# Reading a Binder Against a RimI-like Acetyltransferase

## The target and its site

Our target is a ribosomal protein S18 acetylase RimI-like enzyme from Paenibacillaceae. Enzymes of this kind transfer an acetyl group from acetyl-CoA to another molecule.

Target sequence: MSRAVEAPPLQLAPMTERDGQAICTWRYPEPYHLFKWPDWDDMVREEKEFADPELRRLQYLAVRNAADDSLVGYVQLFPMERTIRLGMGLRPDCCDRGWGAHLTRLVVQEASRRQPEAEIDLEVEQWNRRAIRAYEKAGFVVTDQYERRASHGIVRVNCMVWQGMA

The site combines a helix carrying Leu55 and Leu58, strands carrying Phe78 and Met80, and loops. Around those greasy residues sit many charges: Glu46, Glu47, Glu49 and Asp52 on one side, with Lys48 among them, and Arg82, Arg85, Glu119 and Asp144 elsewhere.

The binder is a 77-residue minibinder, and this is the first template.

Starting binder sequence: RLDVEFDLEGVEGPEDAVEYAISRFRELVEEEGYDAGESSFIYKFPRRFLESLRGKFSEEDLEYVAERFYRIVSRLR

Backbone model:
Amino acid sequence: MSRAVEAPPLQLAPMTERDGQAICTWRYPEPYHLFKWPDWDDMVREEKEFADPELRRLQYLAVRNAADDSLVGYVQLFPMERTIRLGMGLRPDCCDRGWGAHLTRLVVQEASRRQPEAEIDLEVEQWNRRAIRAYEKAGFVVTDQYERRASHGIVRVNCMVWQGMA
Amino acid sequence: RLDVEFDLEGVEGPEDAVEYAISRFRELVEEEGYDAGESSFIYKFPRRFLESLRGKFSEEDLEYVAERFYRIVSRLR
């Protein structure tokens, strides 16, 4: 039996500097505790990701709850020529609500709008069954597996590709 | 910061460009401490490299170089 509530009216919106600042304060409980961002000031100093205004404009979107306009997540759409690689995250208190598949479908729609012919993929660490299930529900299929060096050591990841059936 | 230089002597065709790009990318990671898994680095490096090639290669060749670079450094999915 599913514990998931109906997805709220999530929407993608331009990410602001204030959104980026908020995202850098998010801290997750185990086993997700390593998914934190560096401190905002460090991000700005190093021009990392959404702290770089150009990358923020080109690659990042905020996820908002349309009912109250609150920031509930973020999305990255990284164009890699003929592929768009997705990244996404929900605010810590919004995880485990079953919103992942709905969010993933919204992001796929936006990627398809930006580049209709692109393949859409993502990477997810193999232990993260919650995210993998959400991606599978949204039409992603594992196509490759490999190890990558990450800040916390060697991790095994799945590469998943959207099959166009969600 | 991605303010790097490229030495294009000997880069005469798109395959040479791919080989050089991969070698330079690895050099930056190993010697300058860039993070090969960071999307901001993976995004900015090939764009800076392709800009250095403008005027030497056709747009089709530049697309080939970009596609080959991403396949090699991103494990192709």

Its helix 2 lies near the acidic stretch, where binder Ser39 and Ser40 hydrogen-bond to target Glu49 and binder Tyr43 touches Leu55 and Phe78. Its helix 3 runs along the strands. Everything here, structures and rankings alike, is computed; nothing has been measured in the laboratory.

## Helix 3, the start of helix 2, and the C-terminal tail

The opening candidate carries Ser74→Tyr, on binder helix 3, and it ranks worse than the template. Ser74 has only marginal contact with target Met80, Arg85, Glu123 and Tyr146. The pose with Tyr74 is too uncertain to read, so the contacts do not explain the drop. The template stays.

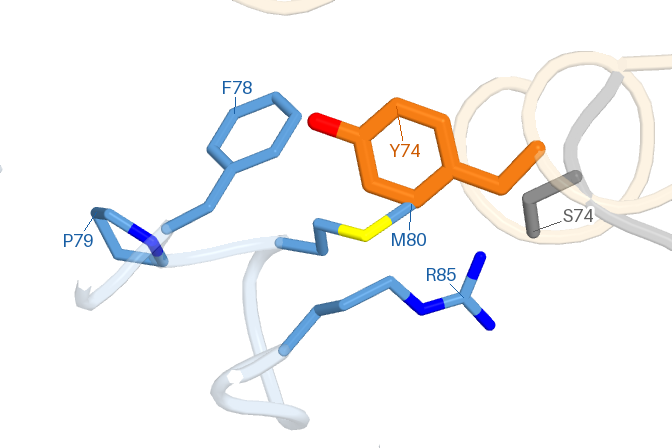
Ser74→Tyr laid onto the earlier design's pose, with the old side chain gray, the new one orange and target residues Phe78, Pro79, Met80 and Arg85 blue. Only one of the repeated predictions is pictured each time, with dashes for its possible hydrogen bonds; a bond that most other predictions lack is treated as absent in the text.

Next comes Gly37→Thr + Tyr43→Gly, a pair predicted to be deleterious. Gly37, in the loop before helix 2, only grazes target Arg148, while Tyr43 rests against Leu55 and Phe78. Glycine has no side chain to offer those greasy residues, which may be part of the loss. The mutations arrive together, though, so neither can be blamed alone, and the template is unchanged.

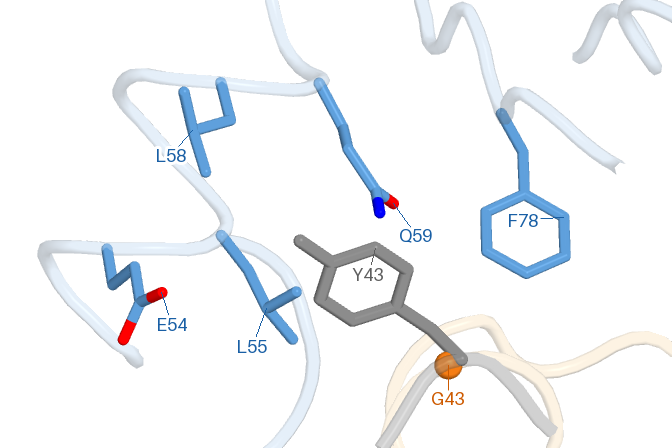
Tyr43→Gly beside target residues Glu54, Leu55, Leu58, Gln59 and Phe78.

At the binder's C-terminal tail, Arg77→Phe makes a poorer predicted binder. Arg77 lightly touches target Arg85 and Tyr146, and no reliable contacts can be read for Phe77. A possible reason is the lost positive charge, since acidic Glu119 and Asp121 lie in the same region. The template holds.

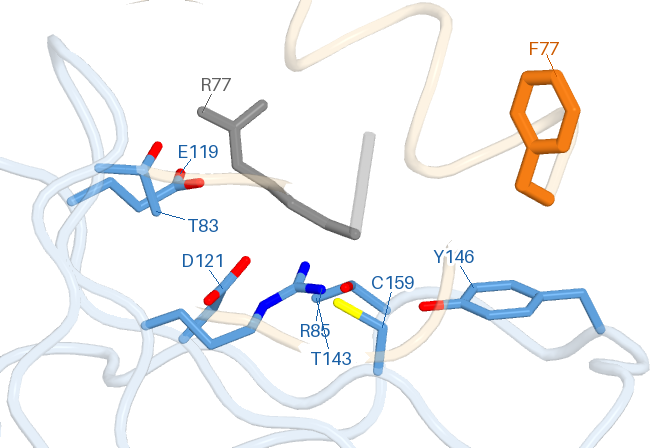
Arg77→Phe laid onto the earlier design's pose, near target residues Thr83, Arg85, Glu119, Asp121, Thr143, Tyr146 and Cys159.

## Helix 2, helix 3 and the two chain ends

Lys44→Gln, on helix 2, ranks lower than the template. Lys44 forms a salt bridge with target Asp52. Glutamine is polar but uncharged, so it cannot keep that ion pair, and this probably costs something; the new pose is too unsettled to show more. Lys44 remains.

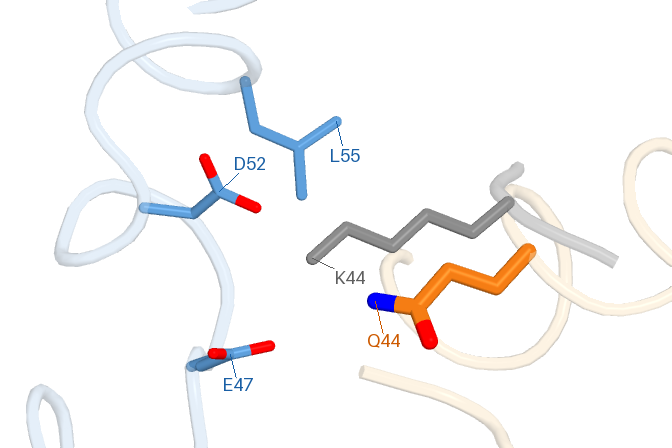
Lys44→Gln near target residues Glu47, Asp52 and Leu55.

With Glu63→Asp, on helix 3, the prediction is neutral. Neither side chain has a steady target contact, and the negative charge is preserved, which fits the lack of change. Nearby, binder Glu67 gains a salt bridge with target Arg82, without a visible benefit in rank. Glu63 stays in the template.

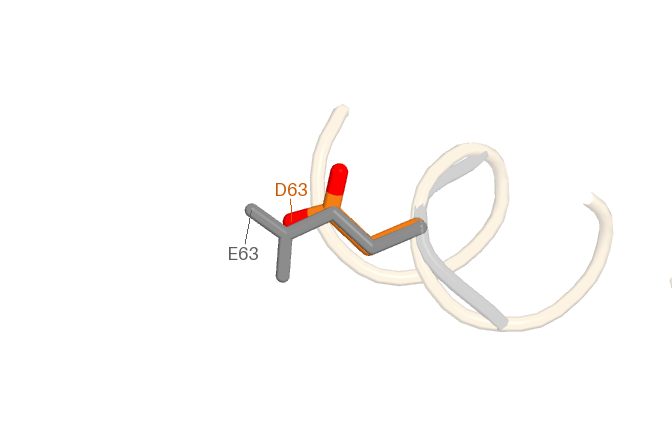
Glu63→Asp, with the old binder laid onto the new pose and no target residue close enough to be drawn.

Arg1→Met, at the N-terminus, also ranks about level with the template. Arg1 lies against target Glu47; in the new model, the backbone of Met1 hydrogen-bonds to that same glutamate. One contact replaces another, which may be why little changes. The template keeps Arg1.

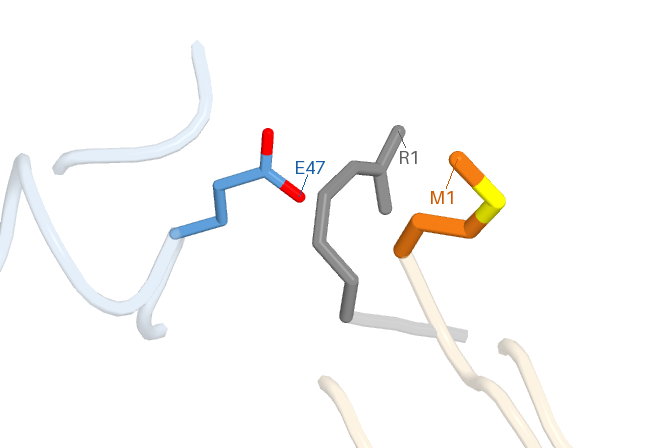
Arg1→Met beside target residue Glu47.

Ser39→Asp, at the start of helix 2, weakens the modelled interaction. Ser39 is well occupied: its backbone hydrogen-bonds to target Glu49, it makes further hydrogen bonds to Glu49 and Gln76, and it touches Phe78. Aspartate brings a negative charge next to Glu49, so repulsion is a likely cause, although the new pose is not dependable. Serine is retained.

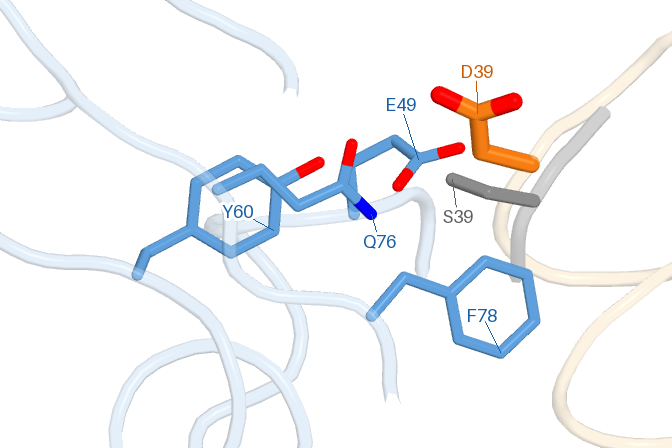
Ser39→Asp laid onto the earlier design's pose, with target residues Glu49, Tyr60, Gln76 and Phe78.

Back at the tail, Arg77→Tyr is predicted to be deleterious. Like phenylalanine here, tyrosine gives up arginine's positive charge, and its hydroxyl does not rescue the ranking. The same tentative charge argument applies, but again there is no trustworthy pose to test it. Arg77 stays.

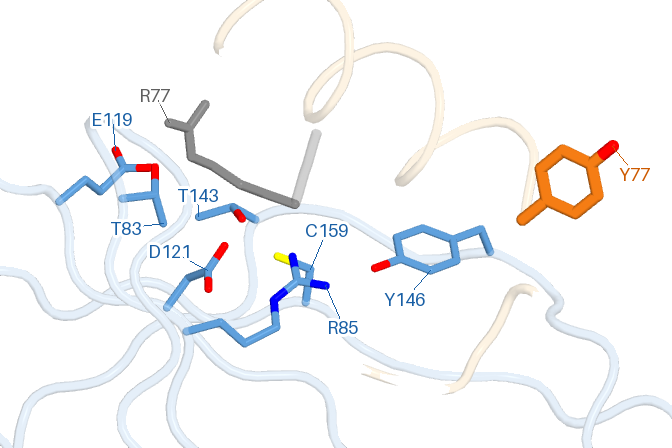
Arg77→Tyr laid onto the earlier design's pose, near target residues Thr83, Arg85, Glu119, Asp121, Thr143, Tyr146 and Cys159.

## Paired positions on helices 2 and 3

The candidate Pro46→Gly + Arg71→Lys ranks better, and both mutations pass into the template. Position 46, on helix 2, has no steady target contact before or after. Arg71, on helix 3, has none either, while Lys71 comes into light contact with target Glu119. Opposite charges may help there, but the pair is not separated, and the contacts hardly account for the gain.

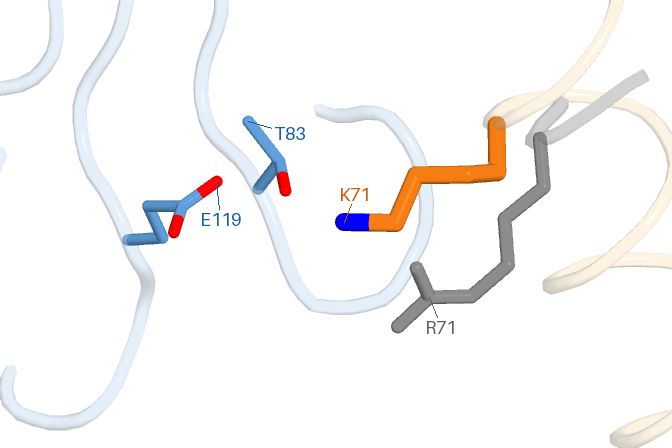
Arg71→Lys near target residues Thr83 and Glu119.

On this new template, Ser40→Lys + Ala66→Lys ranks far worse. Ser40, on helix 2, hydrogen-bonds to target Glu49 through its backbone and in a further contact; Ala66, on helix 3, just meets Glu81. Both neighbors are acidic, so charge alone would not predict this failure. Two long side chains replacing two small ones may simply be too bulky, but the pose is unclear and the shares are unknown. Neither is carried forward.

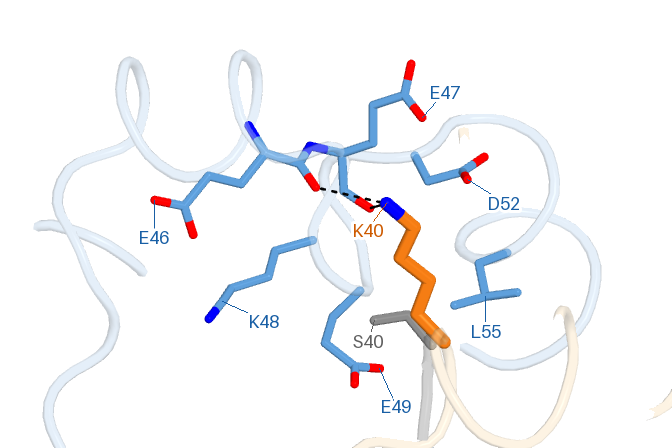
Ser40→Lys near target residues Glu46, Glu47, Lys48, Glu49, Asp52 and Leu55.

## The loop leading into helix 2

Glu38→Asn ranks far higher and becomes the template. Glu38 has a salt bridge with target Lys48 but also sits close to Glu49, a like charge. Asn38 still touches Lys48, and its side chain hydrogen-bonds to the backbone of Glu47 and Glu49. A neutral polar group plausibly suits this mixed-charge spot better. The pose shifts too: binder Asp35 now pairs with Lys48, though near Glu46, and Ser40 exchanges its Glu49 contacts for a hydrogen bond to Asp52. Part of the gain may come from that shift.

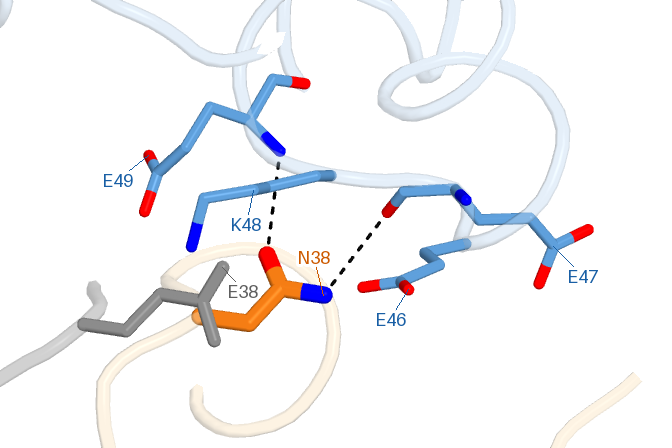
Glu38→Asn with target residues Glu46, Glu47, Lys48 and Glu49.

Lys44→Arg, on helix 2, is predicted to be neutral. Arg44 keeps the salt bridge with target Asp52 and adds one with Glu54, to which binder Tyr43 also gains a hydrogen bond. Retaining the positive charge may be enough to hold the ranking; the extra contacts do not raise it. The template keeps Lys44.

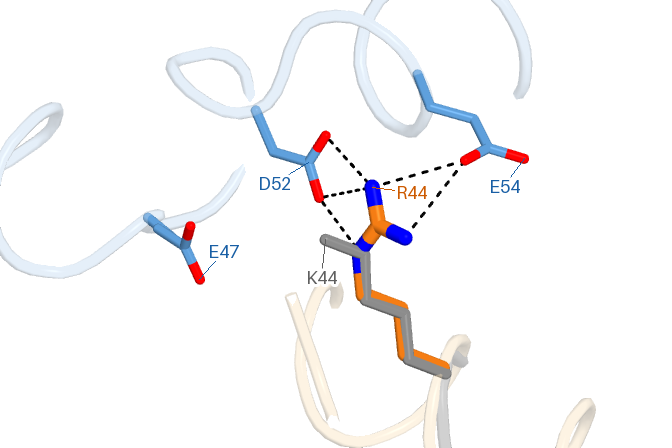
Lys44→Arg with target residues Glu47, Asp52 and Glu54.

In the loop again, Asn38→Lys makes a far poorer predicted binder. The hydrogen bonds to the backbone of Glu47 and Glu49 vanish, leaving a faint contact with Glu49, and Ser40 loses Asp52. Lysine also places a positive charge near target Lys48, a probable source of repulsion. Tyr43 gains contact with Phe78, but that does not make up the loss. Asn38 stays.

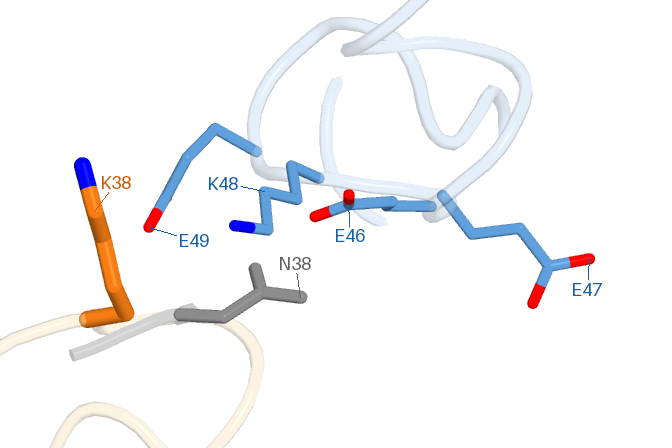
Asn38→Lys with target residues Glu46, Glu47, Lys48 and Glu49.

## Helix 2 and the N-terminus

Ser40→Met sharply weakens the modelled interaction. Ser40 hydrogen-bonds to target Asp52 and touches Leu55; Met40 reaches Leu55 and Glu54 but has no hydrogen bond to Asp52. A bulky, nonpolar side chain seems a poor substitute for a small polar one. Nearby, Tyr43 gains Phe78 yet loses Leu55 and Leu58. Serine remains in the template.

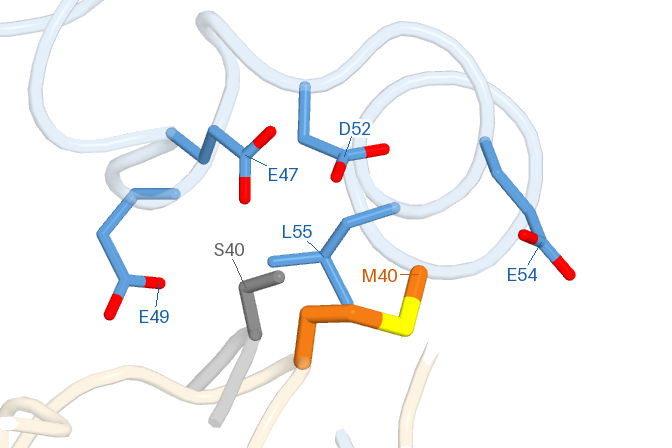
Ser40→Met with target residues Glu47, Glu49, Asp52, Glu54 and Leu55.

Arg1→Lys leaves the ranking about where it was. In this template Arg1 only skims target Glu47, and Lys1 has no steady contact, so there is little to lose. Binder Arg77 picks up a contact with target Arg148, with no clear effect. Arg1 is kept.

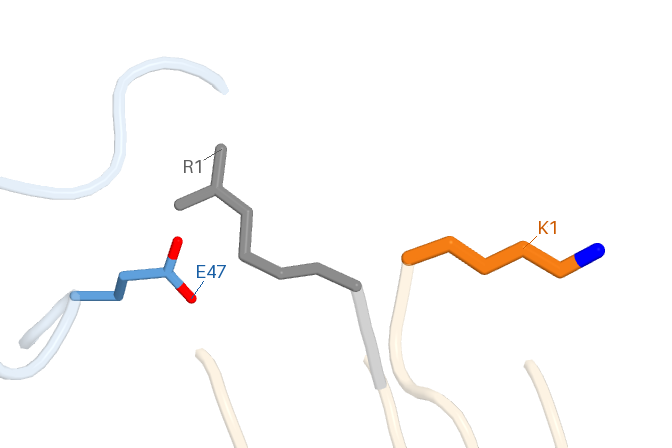
Arg1→Lys near target residue Glu47.

Arg1→Gln is likewise predicted to be neutral. Gln1 has no lasting target contact, and even removing the positive charge makes no clear difference, consistent with a position at the margin of the interface. The template is still unchanged.

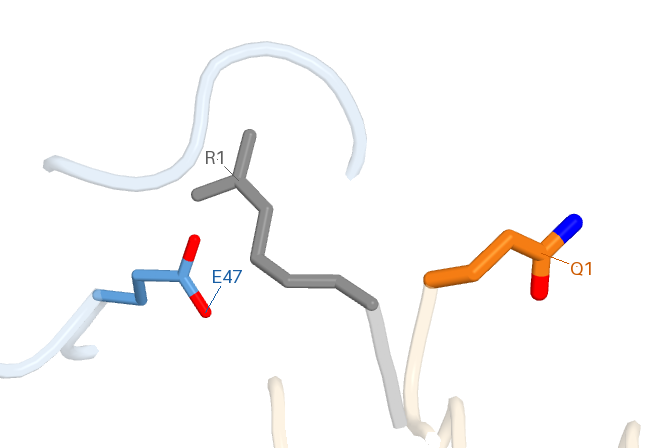
Arg1→Gln near target residue Glu47.

## Helix 3 against the strands

Ser74→Trp is a better predicted binder than the template and replaces it. Where Ser74 had slight contacts, Trp74 lies against target Phe78, Met80 and Arg85. Its large aromatic surface probably suits the greasy pair. Around it, Tyr43 gains Phe78 and Glu67 gains a hydrogen bond to the backbone of Thr83, while Ile42 loses Phe78 and binder Arg47 loses a salt bridge with Glu54. Tyr74 ranked worse in the original template, but that background differs, so the two aromatics are not cleanly compared.

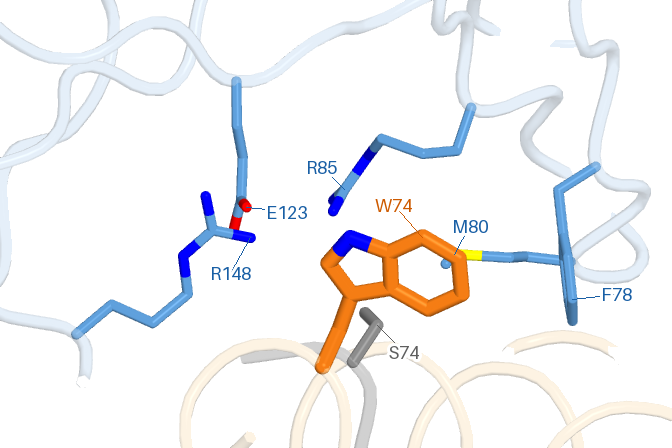
Ser74→Trp with target residues Phe78, Met80, Arg85, Glu123 and Arg148.

This last template is the best design overall, ranking far above the start. It carries Glu38→Asn + Pro46→Gly + Arg71→Lys + Ser74→Trp.

Final binder sequence: RLDVEFDLEGVEGPEDAVEYAISRFRELVEEEGYDAGNSSFIYKFGRRFLESLRGKFSEEDLEYVAERFYKIVWRLR

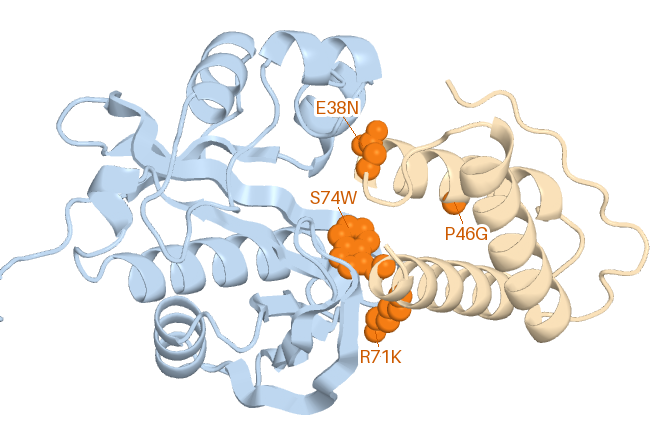
The whole final complex, with the target pale blue, the binder pale orange and the side chains that differ from the start shown as orange spheres.

## What this target wants from a binder

The predictions favor a binder whose helix 2 meets the acidic stretch with small polar groups and a well-placed positive charge. At position 38, neutral asparagine outranks both glutamate and lysine, so either charge looks unwelcome beside Lys48 and Glu49. Serine is favored at 39 over aspartate. It is also favored at 40 over methionine, and probably over lysine, which was seen only alongside a second mutation. Position 44 seems to want a positive charge facing Asp52: lysine and arginine rank alike, and glutamine falls behind.

The greasy patch of Leu55, Leu58, Phe78 and Met80 appears to want aromatic surface. Trp74 supplies it in the final template, though the earlier tyrosine warns that not every aromatic works in every background. Tyr43 probably matters too, but its removal came paired with another change.

Along helix 3, Lys71 forms a salt bridge with Glu119 in the final model, yet its value cannot be separated from that of Gly46. At the tail, the predictions prefer Arg77 to either aromatic tried. Positions 1 and 63 tolerate the substitutions seen here, so they offer freedom more than gain. What to avoid, on this evidence, is negative charge beside Glu49, loss of the positive charge facing Asp52, and bulk at position 40.